A tryptophan on a loop of the target, an MmcQ/YjbR family DNA-binding protein from Bacillota, gave this site its most distinctive feature: a broad ring offering both a nonpolar face and a hydrogen-bond donor. The binder was an 83-residue miniprotein.

Target sequence: MNRNNFINYLQQEYICDVDYPWEKYPDYVVIRRRDNQKWFAGIFAIKGYQLGQDTNEPMDVVNLKCEPDLIPNLIRESGIYPAYHMNKQHWISMDIERYEDIEKLKMLVDMSYRLVGKK

Starting binder sequence: MLIGKLKRYNKKTETSVLVITVKIDDNGHKYTSKNPAPFPIAKLQMLDQLDDEGIEVDSGDYEVEFFDEDGKFLELVRFRHRN

Modelled complex:
């Protein structure tokens, strides 16, 4: 799923706001729950080597909050990584263009949305 | 270890007032002044840590100055915070 389709999916399924908070980084976007303004998806344009890949090619990653017990198994999957510059015990990074299991992606988004609301 | 000095920022006077200094978990990542792109995300990490600690940050305009563990200035990120 590409970045634009992912954002459209979120806007269709959730009451959320799309926020581009940094002018210097127009490809950095956060998606916030409208009810508490807490972000549950962060989309960042990075280089593959920044997630330990052997490439300089650009990639879009999505940071999602995740149950800590699930993370060790999730990061074994192709396209799921320890979080880019976030707490790796509570967040994951996903290459959503390469990740093939769309239903699992949707489930992980639901988990992130729910977890940021518990506070 | 990354250090963030969070400041309330006044856009009209271009001045700021310190709110809190935060020890930001770098999660094993190396932050340098030569690569500024990760610092917007480090700001998100900082806010997540404050939220987990129950520390509320009021809505408003802010900047955060990032320092390494030796006190060297690395980068500044300005943002509008919504609470």

Every structure here was predicted, and every effect on binding was a computational judgment of the modelled interface, never a measurement.

That tryptophan was target W22. Near it lay a nonpolar patch including target V30, W39 and F44, and beyond that a loop running through Y84, H85, M86 and N87. The starting binder laid its first helix across this surface, with I41 and L44 against the nonpolar side chains and D48, D51 and D52 facing target lysines. Each variant was made from, and compared with, the best design so far, called the parent.

## Variant 1: positions 40 and 48

The edits were P to R at position 40 and D to H at position 48. Together they lowered predicted affinity. In the parent's helix, P40 had rested against target W22 and Y25, while D48 formed a salt bridge with target K65 and a hydrogen bond with W91. The variant could not be placed reliably on the target. Losing either the compact proline or the negative charge might have been responsible.

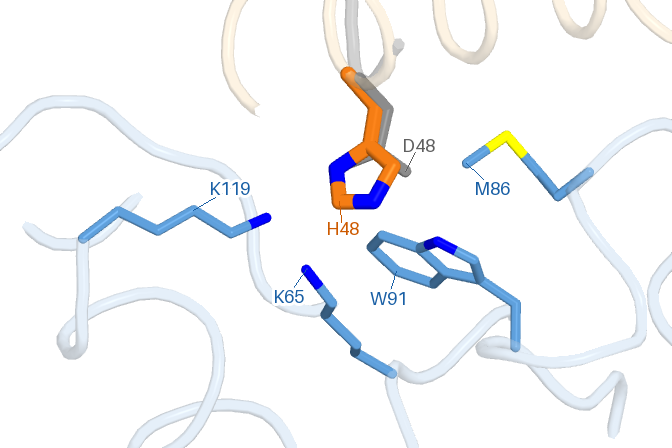
D to H at binder position 48, overlaid on the parent's pose near target K65, M86 and W91, with the old side chain gray, the new one orange and target residues blue. In every panel, a dashed line is a polar contact in that particular model; only those that persist from model to model count as bonds in the text.

## Variant 2: position 48

The edit was D to E at position 48, and the prediction was that it weakened binding. Glutamate kept the charge and added just one methylene, yet the model found no dependable binding arrangement. Negative charge alone was evidently not enough to preserve this parent's fit near target K65 and W91.

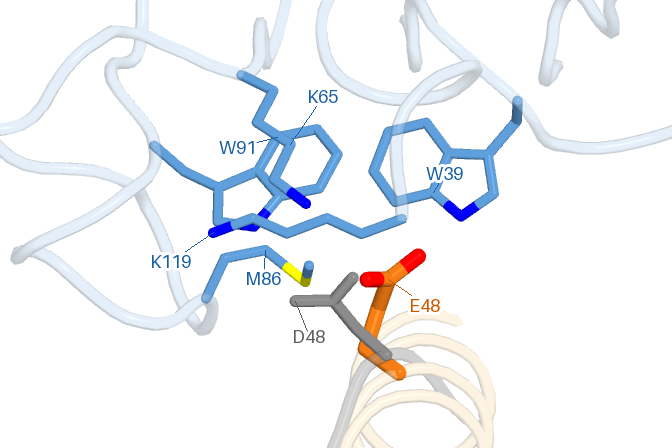
D to E at binder position 48, with target W39, K65, M86 and W91.

## Variant 3: positions 45 and 51

With Q to K at position 45 and D to E at position 51, the binder was expected to be about as able to bind as its parent, which was kept. On the helix, K45 still touched target M86 but lacked the glutamine's hydrogen bond to the N87 backbone. E51 kept the salt bridge to target K38 and lost the one to K119, and binder D52 lost its bridges too. These polar links appeared dispensable, perhaps because water competes well for exposed charges.

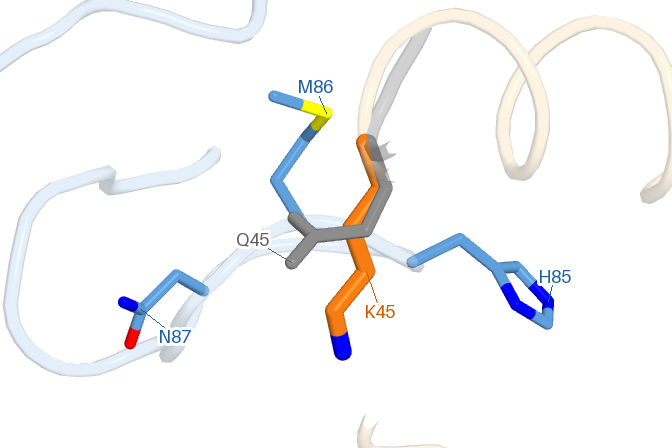
Q to K at binder position 45, with target H85, M86 and N87.

## Variant 4: positions 41 and 78

Following I to F at position 41 and R to F at position 78, the binder was predicted to bind less tightly. I41 had nestled among target Y28, F44, Y84, H85 and M86, whereas R78, on the fourth strand, only grazed target W22. No trustworthy pose emerged for the variant. A rigid ring may have crowded the isoleucine's pocket, although the strand edit could also have contributed.

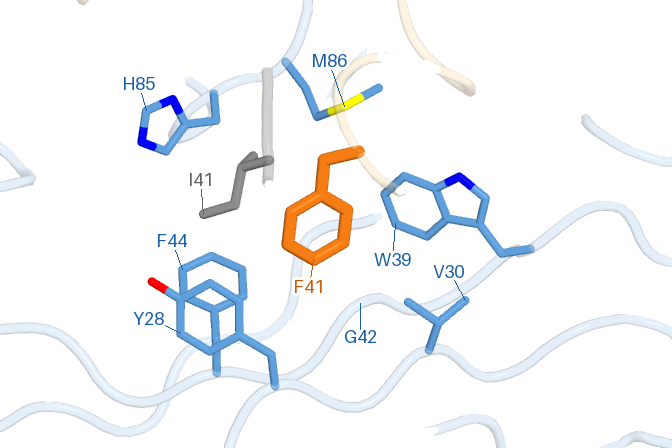
I to F at binder position 41, with target Y28, F44, H85 and M86 among its neighbors.

## Variant 5: position 52

The edit D to G at position 52 kept predicted affinity about unchanged, and the parent stayed. Removing this helix side chain erased its salt bridges with target K65 and K119 and put no lasting contact in their place. As variant 3 had suggested, those bridges seemed to contribute little.

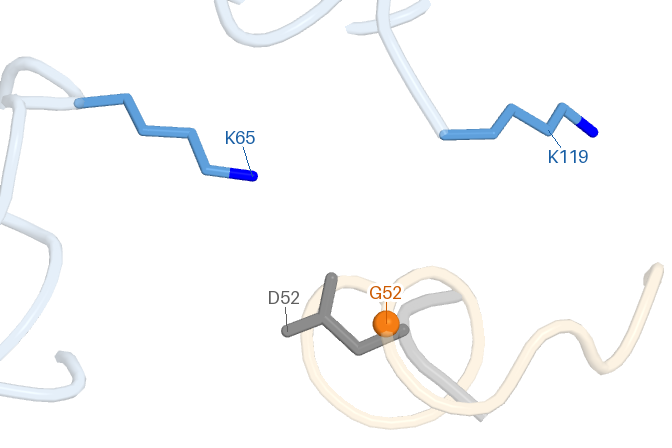
D to G at binder position 52, with target K65 and K119.

## Variant 6: positions 35 and 52

The edits were N to I at position 35 and D to M at position 52. The computed verdict was that they left binding much as it was, so neither was kept. Loop position 35 had no persistent target contact with either residue. M52 traded the lysine bridges for a contact with target H90, and binder D51 lost its bridge to K119. This end of the helix again looked tolerant.

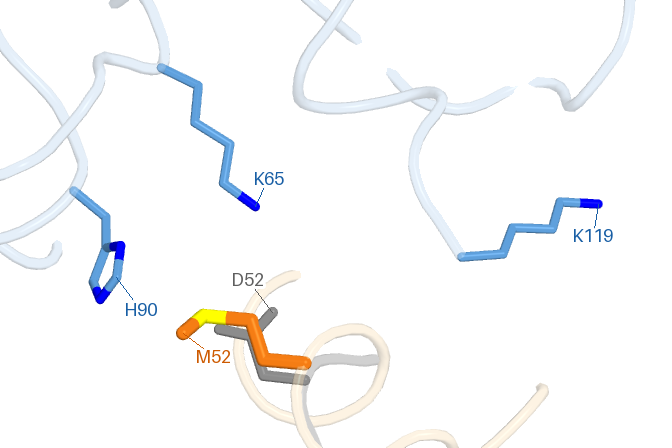
D to M at binder position 52, with target K65, H90 and K119.

## Variant 7: position 43

The variant with K to M at position 43 was predicted to be far better able to bind the target, and it became the parent. Both side chains lay against target W22, but methionine could cover the ring without bringing along a charge that prefers water.

The interface also changed beyond the helix. Binder F79 met target P21, the R80 backbone hydrogen-bonded to that proline's backbone, and R82 reached target D17. Meanwhile binder I41 lost touch with target Y28, and D48 lost its K65 bridge and its packing against W91. Removing the lysine plausibly let the fourth strand settle against the W22 loop.

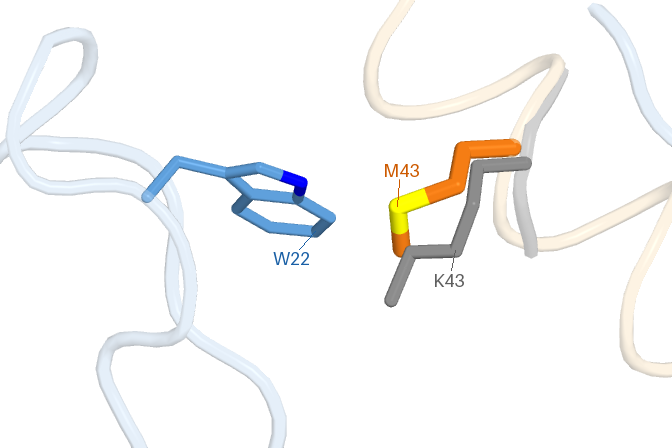
K to M at binder position 43, with target W22.

## Variant 8: position 78

Following R to F at position 78, the binder was expected to hold the target less tightly, and the edit was dropped. Both residues merely brushed target P21 and W22, and binder I41 even regained its contact with target Y28. The contacts did not explain the loss. It did show that I41 could not be assigned all the blame in variant 4.

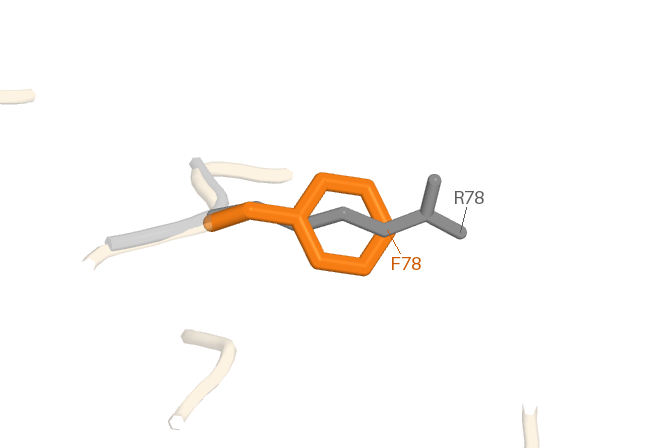
R to F at binder position 78, with no target residue near enough to draw.

## Variant 9: positions 41 and 78

The edits I to Y at position 41 and R to Q at position 78 reduced modelled affinity. Y41 touched the same target residues as the isoleucine had, F44, Y84, H85 and M86, and Q78 remained at the fringe. The contacts therefore offered no clear cause. A poorer fit for the larger ring and the loss of the arginine were both possible.

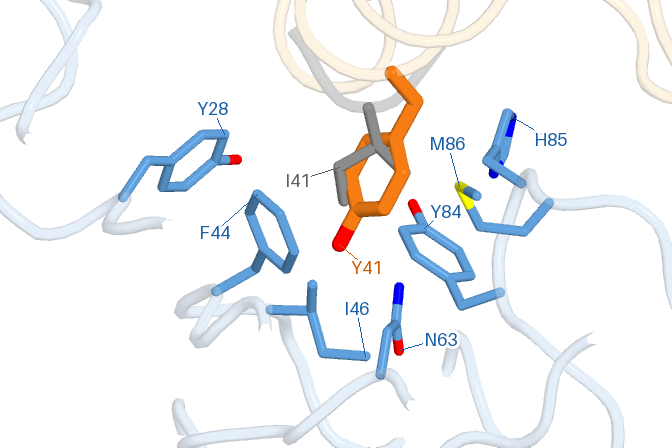
I to Y at binder position 41, with target F44, Y84, H85 and M86 among the surrounding residues.

## Variant 10: positions 31 and 41

The edits were Y to D at position 31 and I to T at position 41, and the prediction was that they greatly weakened binding. Y31, in a binder loop, had leaned on and hydrogen-bonded to target H85, while aspartate made no stable contact. The smaller, more polar T41 reached only target F44, giving up Y84, H85 and M86. Backbone hydrogen bonds from binder P36 and A37 to target Y25 and Y28 also disappeared. Both edits withdrew contact from H85, a plausible cause, though their shares could not be separated.

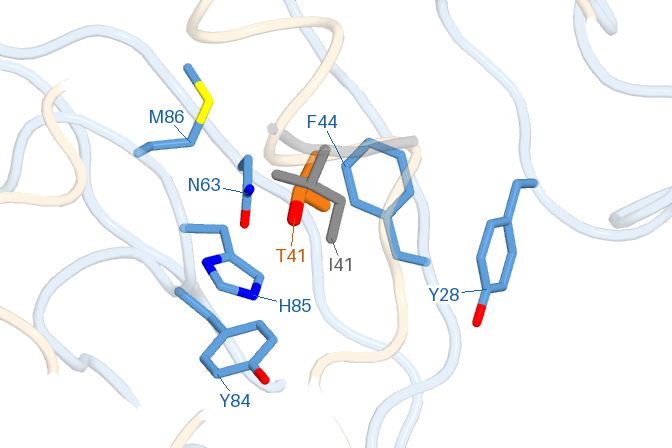
I to T at binder position 41, with target F44, Y84, H85 and M86 nearby.

## Variant 11: position 48

The variant with D to R at position 48 was predicted to be better able to bind, and it became the parent. By this stage D48 had no steady partner, so reversing its charge sacrificed no salt bridge. Arginine made light contact with target W39, M86 and W91. Its long chain and flat charged tip can suit aromatic surfaces, though such faint contacts made this a tentative explanation. The earlier edits at 48 had been made in a parent where the aspartate was still engaged.

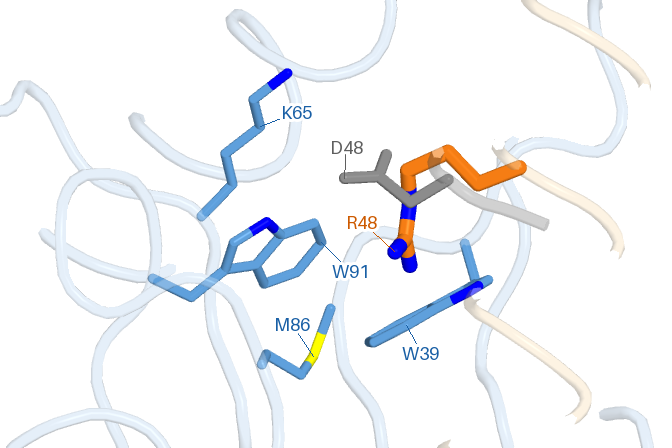
D to R at binder position 48, with target W39, K65, M86 and W91.

## Variant 12: position 35

Following N to Q at position 35, the binder was predicted to bind far less tightly. In this parent, N35 hydrogen-bonded to target Q50. The longer glutamine missed that partner and only skimmed target Y49. Binder N27 and H29 also rearranged against target M86 and N87, losing their earlier contacts there. The amide's reach seemed to matter now, unlike in variant 6, whose parent had no bond at this position to lose.

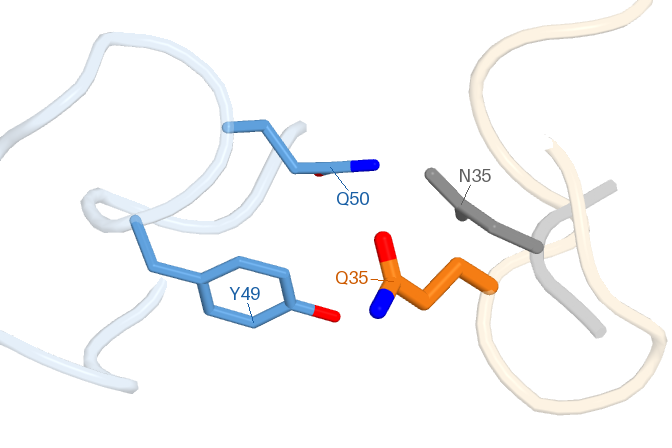
N to Q at binder position 35, with target Y49 and Q50.

## Variant 13: positions 79 and 80

The edits F to W at position 79 and R to F at position 80 sharply lowered predicted affinity. F79 had lain against both target P21 and W22, but the bulkier tryptophan kept only P21. R80 had formed a salt bridge with target D19 and hydrogen bonds to the backbone of Y20 and P21, and all of these vanished with phenylalanine. Either edit could have loosened the strand's hold on this loop.

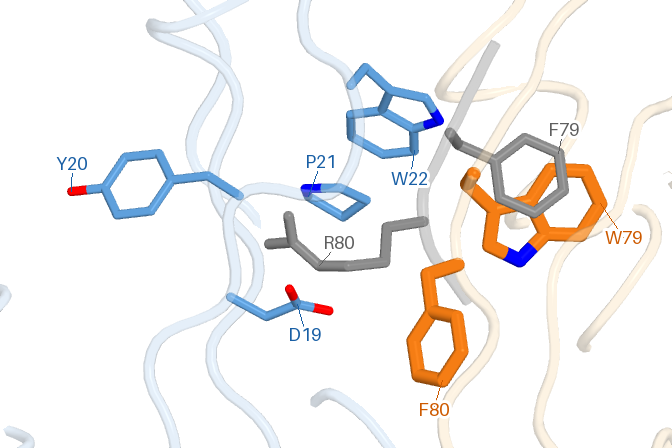
F to W at binder position 79 and R to F at position 80, with target D19, Y20, P21 and W22.

## Variant 14: positions 43 and 45

The edits were M to T at position 43 and Q to N at position 45. The model indicated that they strengthened binding, and both were carried forward. T43 replaced nonpolar contact with target W22 by a hydrogen bond to it. Q45 had no lasting contact in this parent, whereas the shorter N45 hydrogen-bonded to the target H85 backbone. Short polar side chains give up little freedom on binding, which may have helped, but neither edit was tested alone.

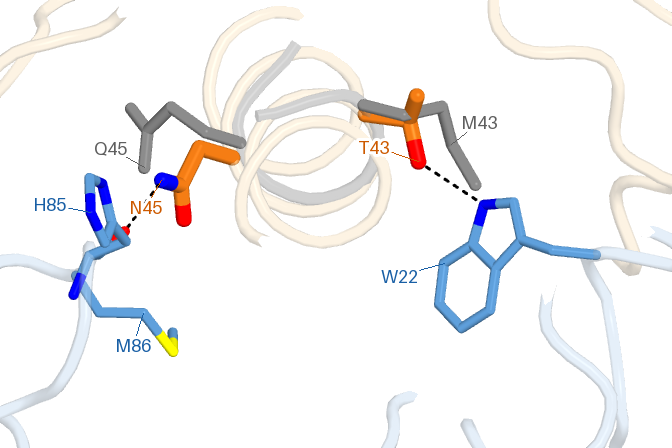
M to T at binder position 43 and Q to N at position 45, with target W22, H85 and M86.

## Variant 15: position 29

The variant with H to S at position 29 was expected to be about as able to bind as the parent, which was retained. Serine kept this loop position's contact with target H85 and exchanged a hydrogen bond to the M86 backbone for one to K88. The binder N27 backbone also bonded to target K88. One polar arrangement apparently substituted for another.

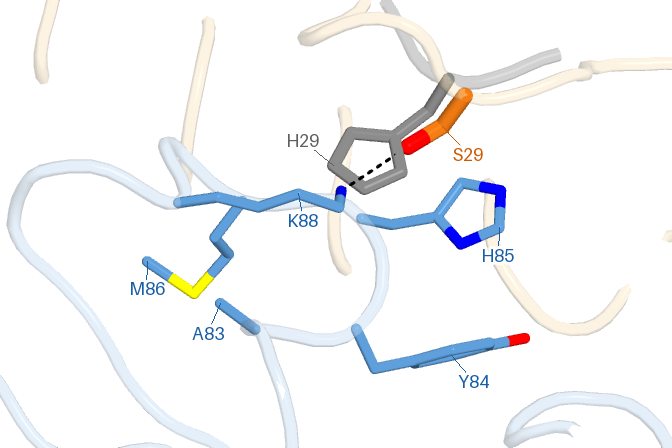
H to S at binder position 29, with target H85, M86 and K88.

## Variant 16: positions 37 and 79

Following A to G at position 37 and F to W at position 79, the binder was predicted to bind much less tightly. G37 lost the backbone hydrogen bond to target Y28, perhaps because glycine made the start of the helix more flexible. W79 again touched target P21 but not W22, and binder Y31 lost its packing against target H85. The repeat cast suspicion on W79, without isolating it.

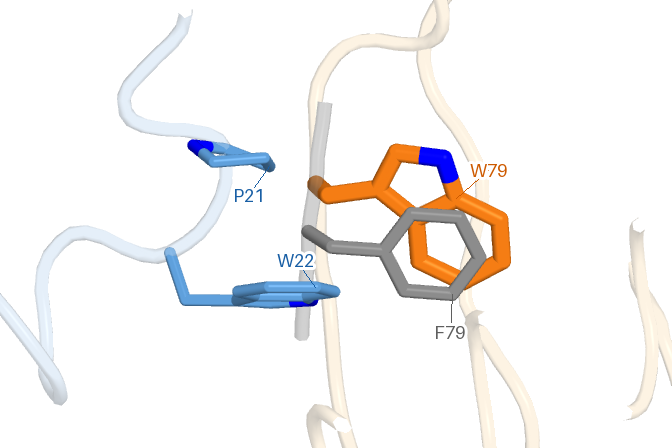
F to W at binder position 79, with target P21 and W22.

## Variant 17: position 29

The edit H to M at position 29 lowered computed affinity and was not kept. Methionine touched target H85 and M86 but could not reproduce the histidine's hydrogen bond to the M86 backbone. Since serine had been tolerated, this position seemed to need a hydrogen-bonding group more than bulk.

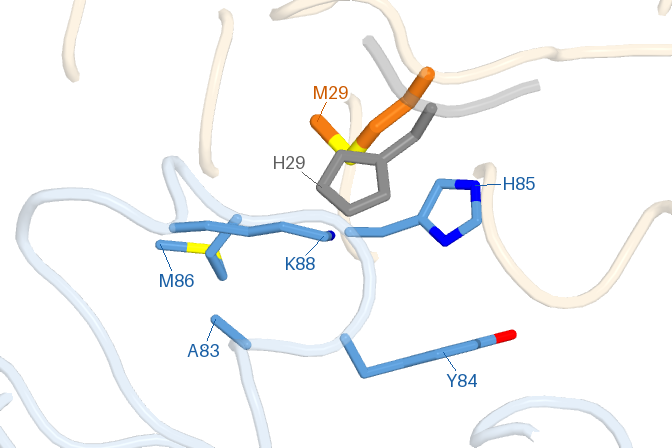
H to M at binder position 29, with target H85, M86 and K88.

## Variant 18: position 79

The edit was F to P at position 79, and the prediction was that it greatly weakened binding. Proline lost target P21 and scarcely reached W22. The whole binder shifted, pulling N27 off target M86 and N87, and H29 off H85, and new contacts elsewhere did not compensate. Proline removed the aromatic ring and also suits strands poorly, so lost packing and a distorted backbone were both plausible causes.

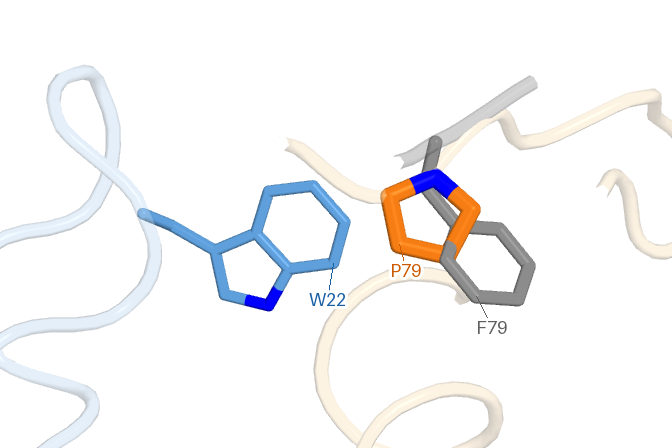
F to P at binder position 79, with target W22 and the parent overlaid on the variant's pose.

## The resulting design

Variant 14 was the best overall, with a confidently modelled interface and predicted binding far better than the start. It carried K to T at position 43 (by way of M), Q to N at position 45 and D to R at position 48.

Final binder sequence: MLIGKLKRYNKKTETSVLVITVKIDDNGHKYTSKNPAPFPIATLNMLRQLDDEGIEVDSGDYEVEFFDEDGKFLELVRFRHRN

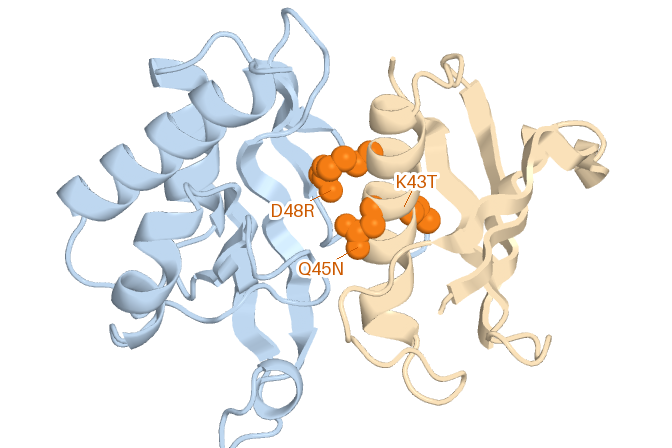
The final complex, with the target pale blue, the binder pale orange and side chains that differ from the start as orange spheres.

## What the predictions favored

The predictions favored a binder that held both the target's W22 loop and its H85 loop, with nonpolar side chains between them. Binder I41 and L44 filled that middle ground. L44 was never edited, and larger or more polar residues at 41 fared worse, though always alongside another edit.

Around target W22, the preference was for an uncharged residue at binder position 43, either methionine or threonine (tested with N45), and for phenylalanine at 79. P40, R78 and R80 appeared worth keeping, although only R78 was edited alone. Toward target H85, the favored designs had Y31, a hydrogen-bonding side chain at 29 and asparagine at 45. Asparagine at 35 suited target Q50, and arginine at 48 suited the surface near W91 once the aspartate there had lost its partners.

The salt bridges from binder D52 added little to predicted binding. The choices to avoid were lysine at 43, methionine at 29, glutamine at 35, phenylalanine at 78, and proline or probably tryptophan at 79.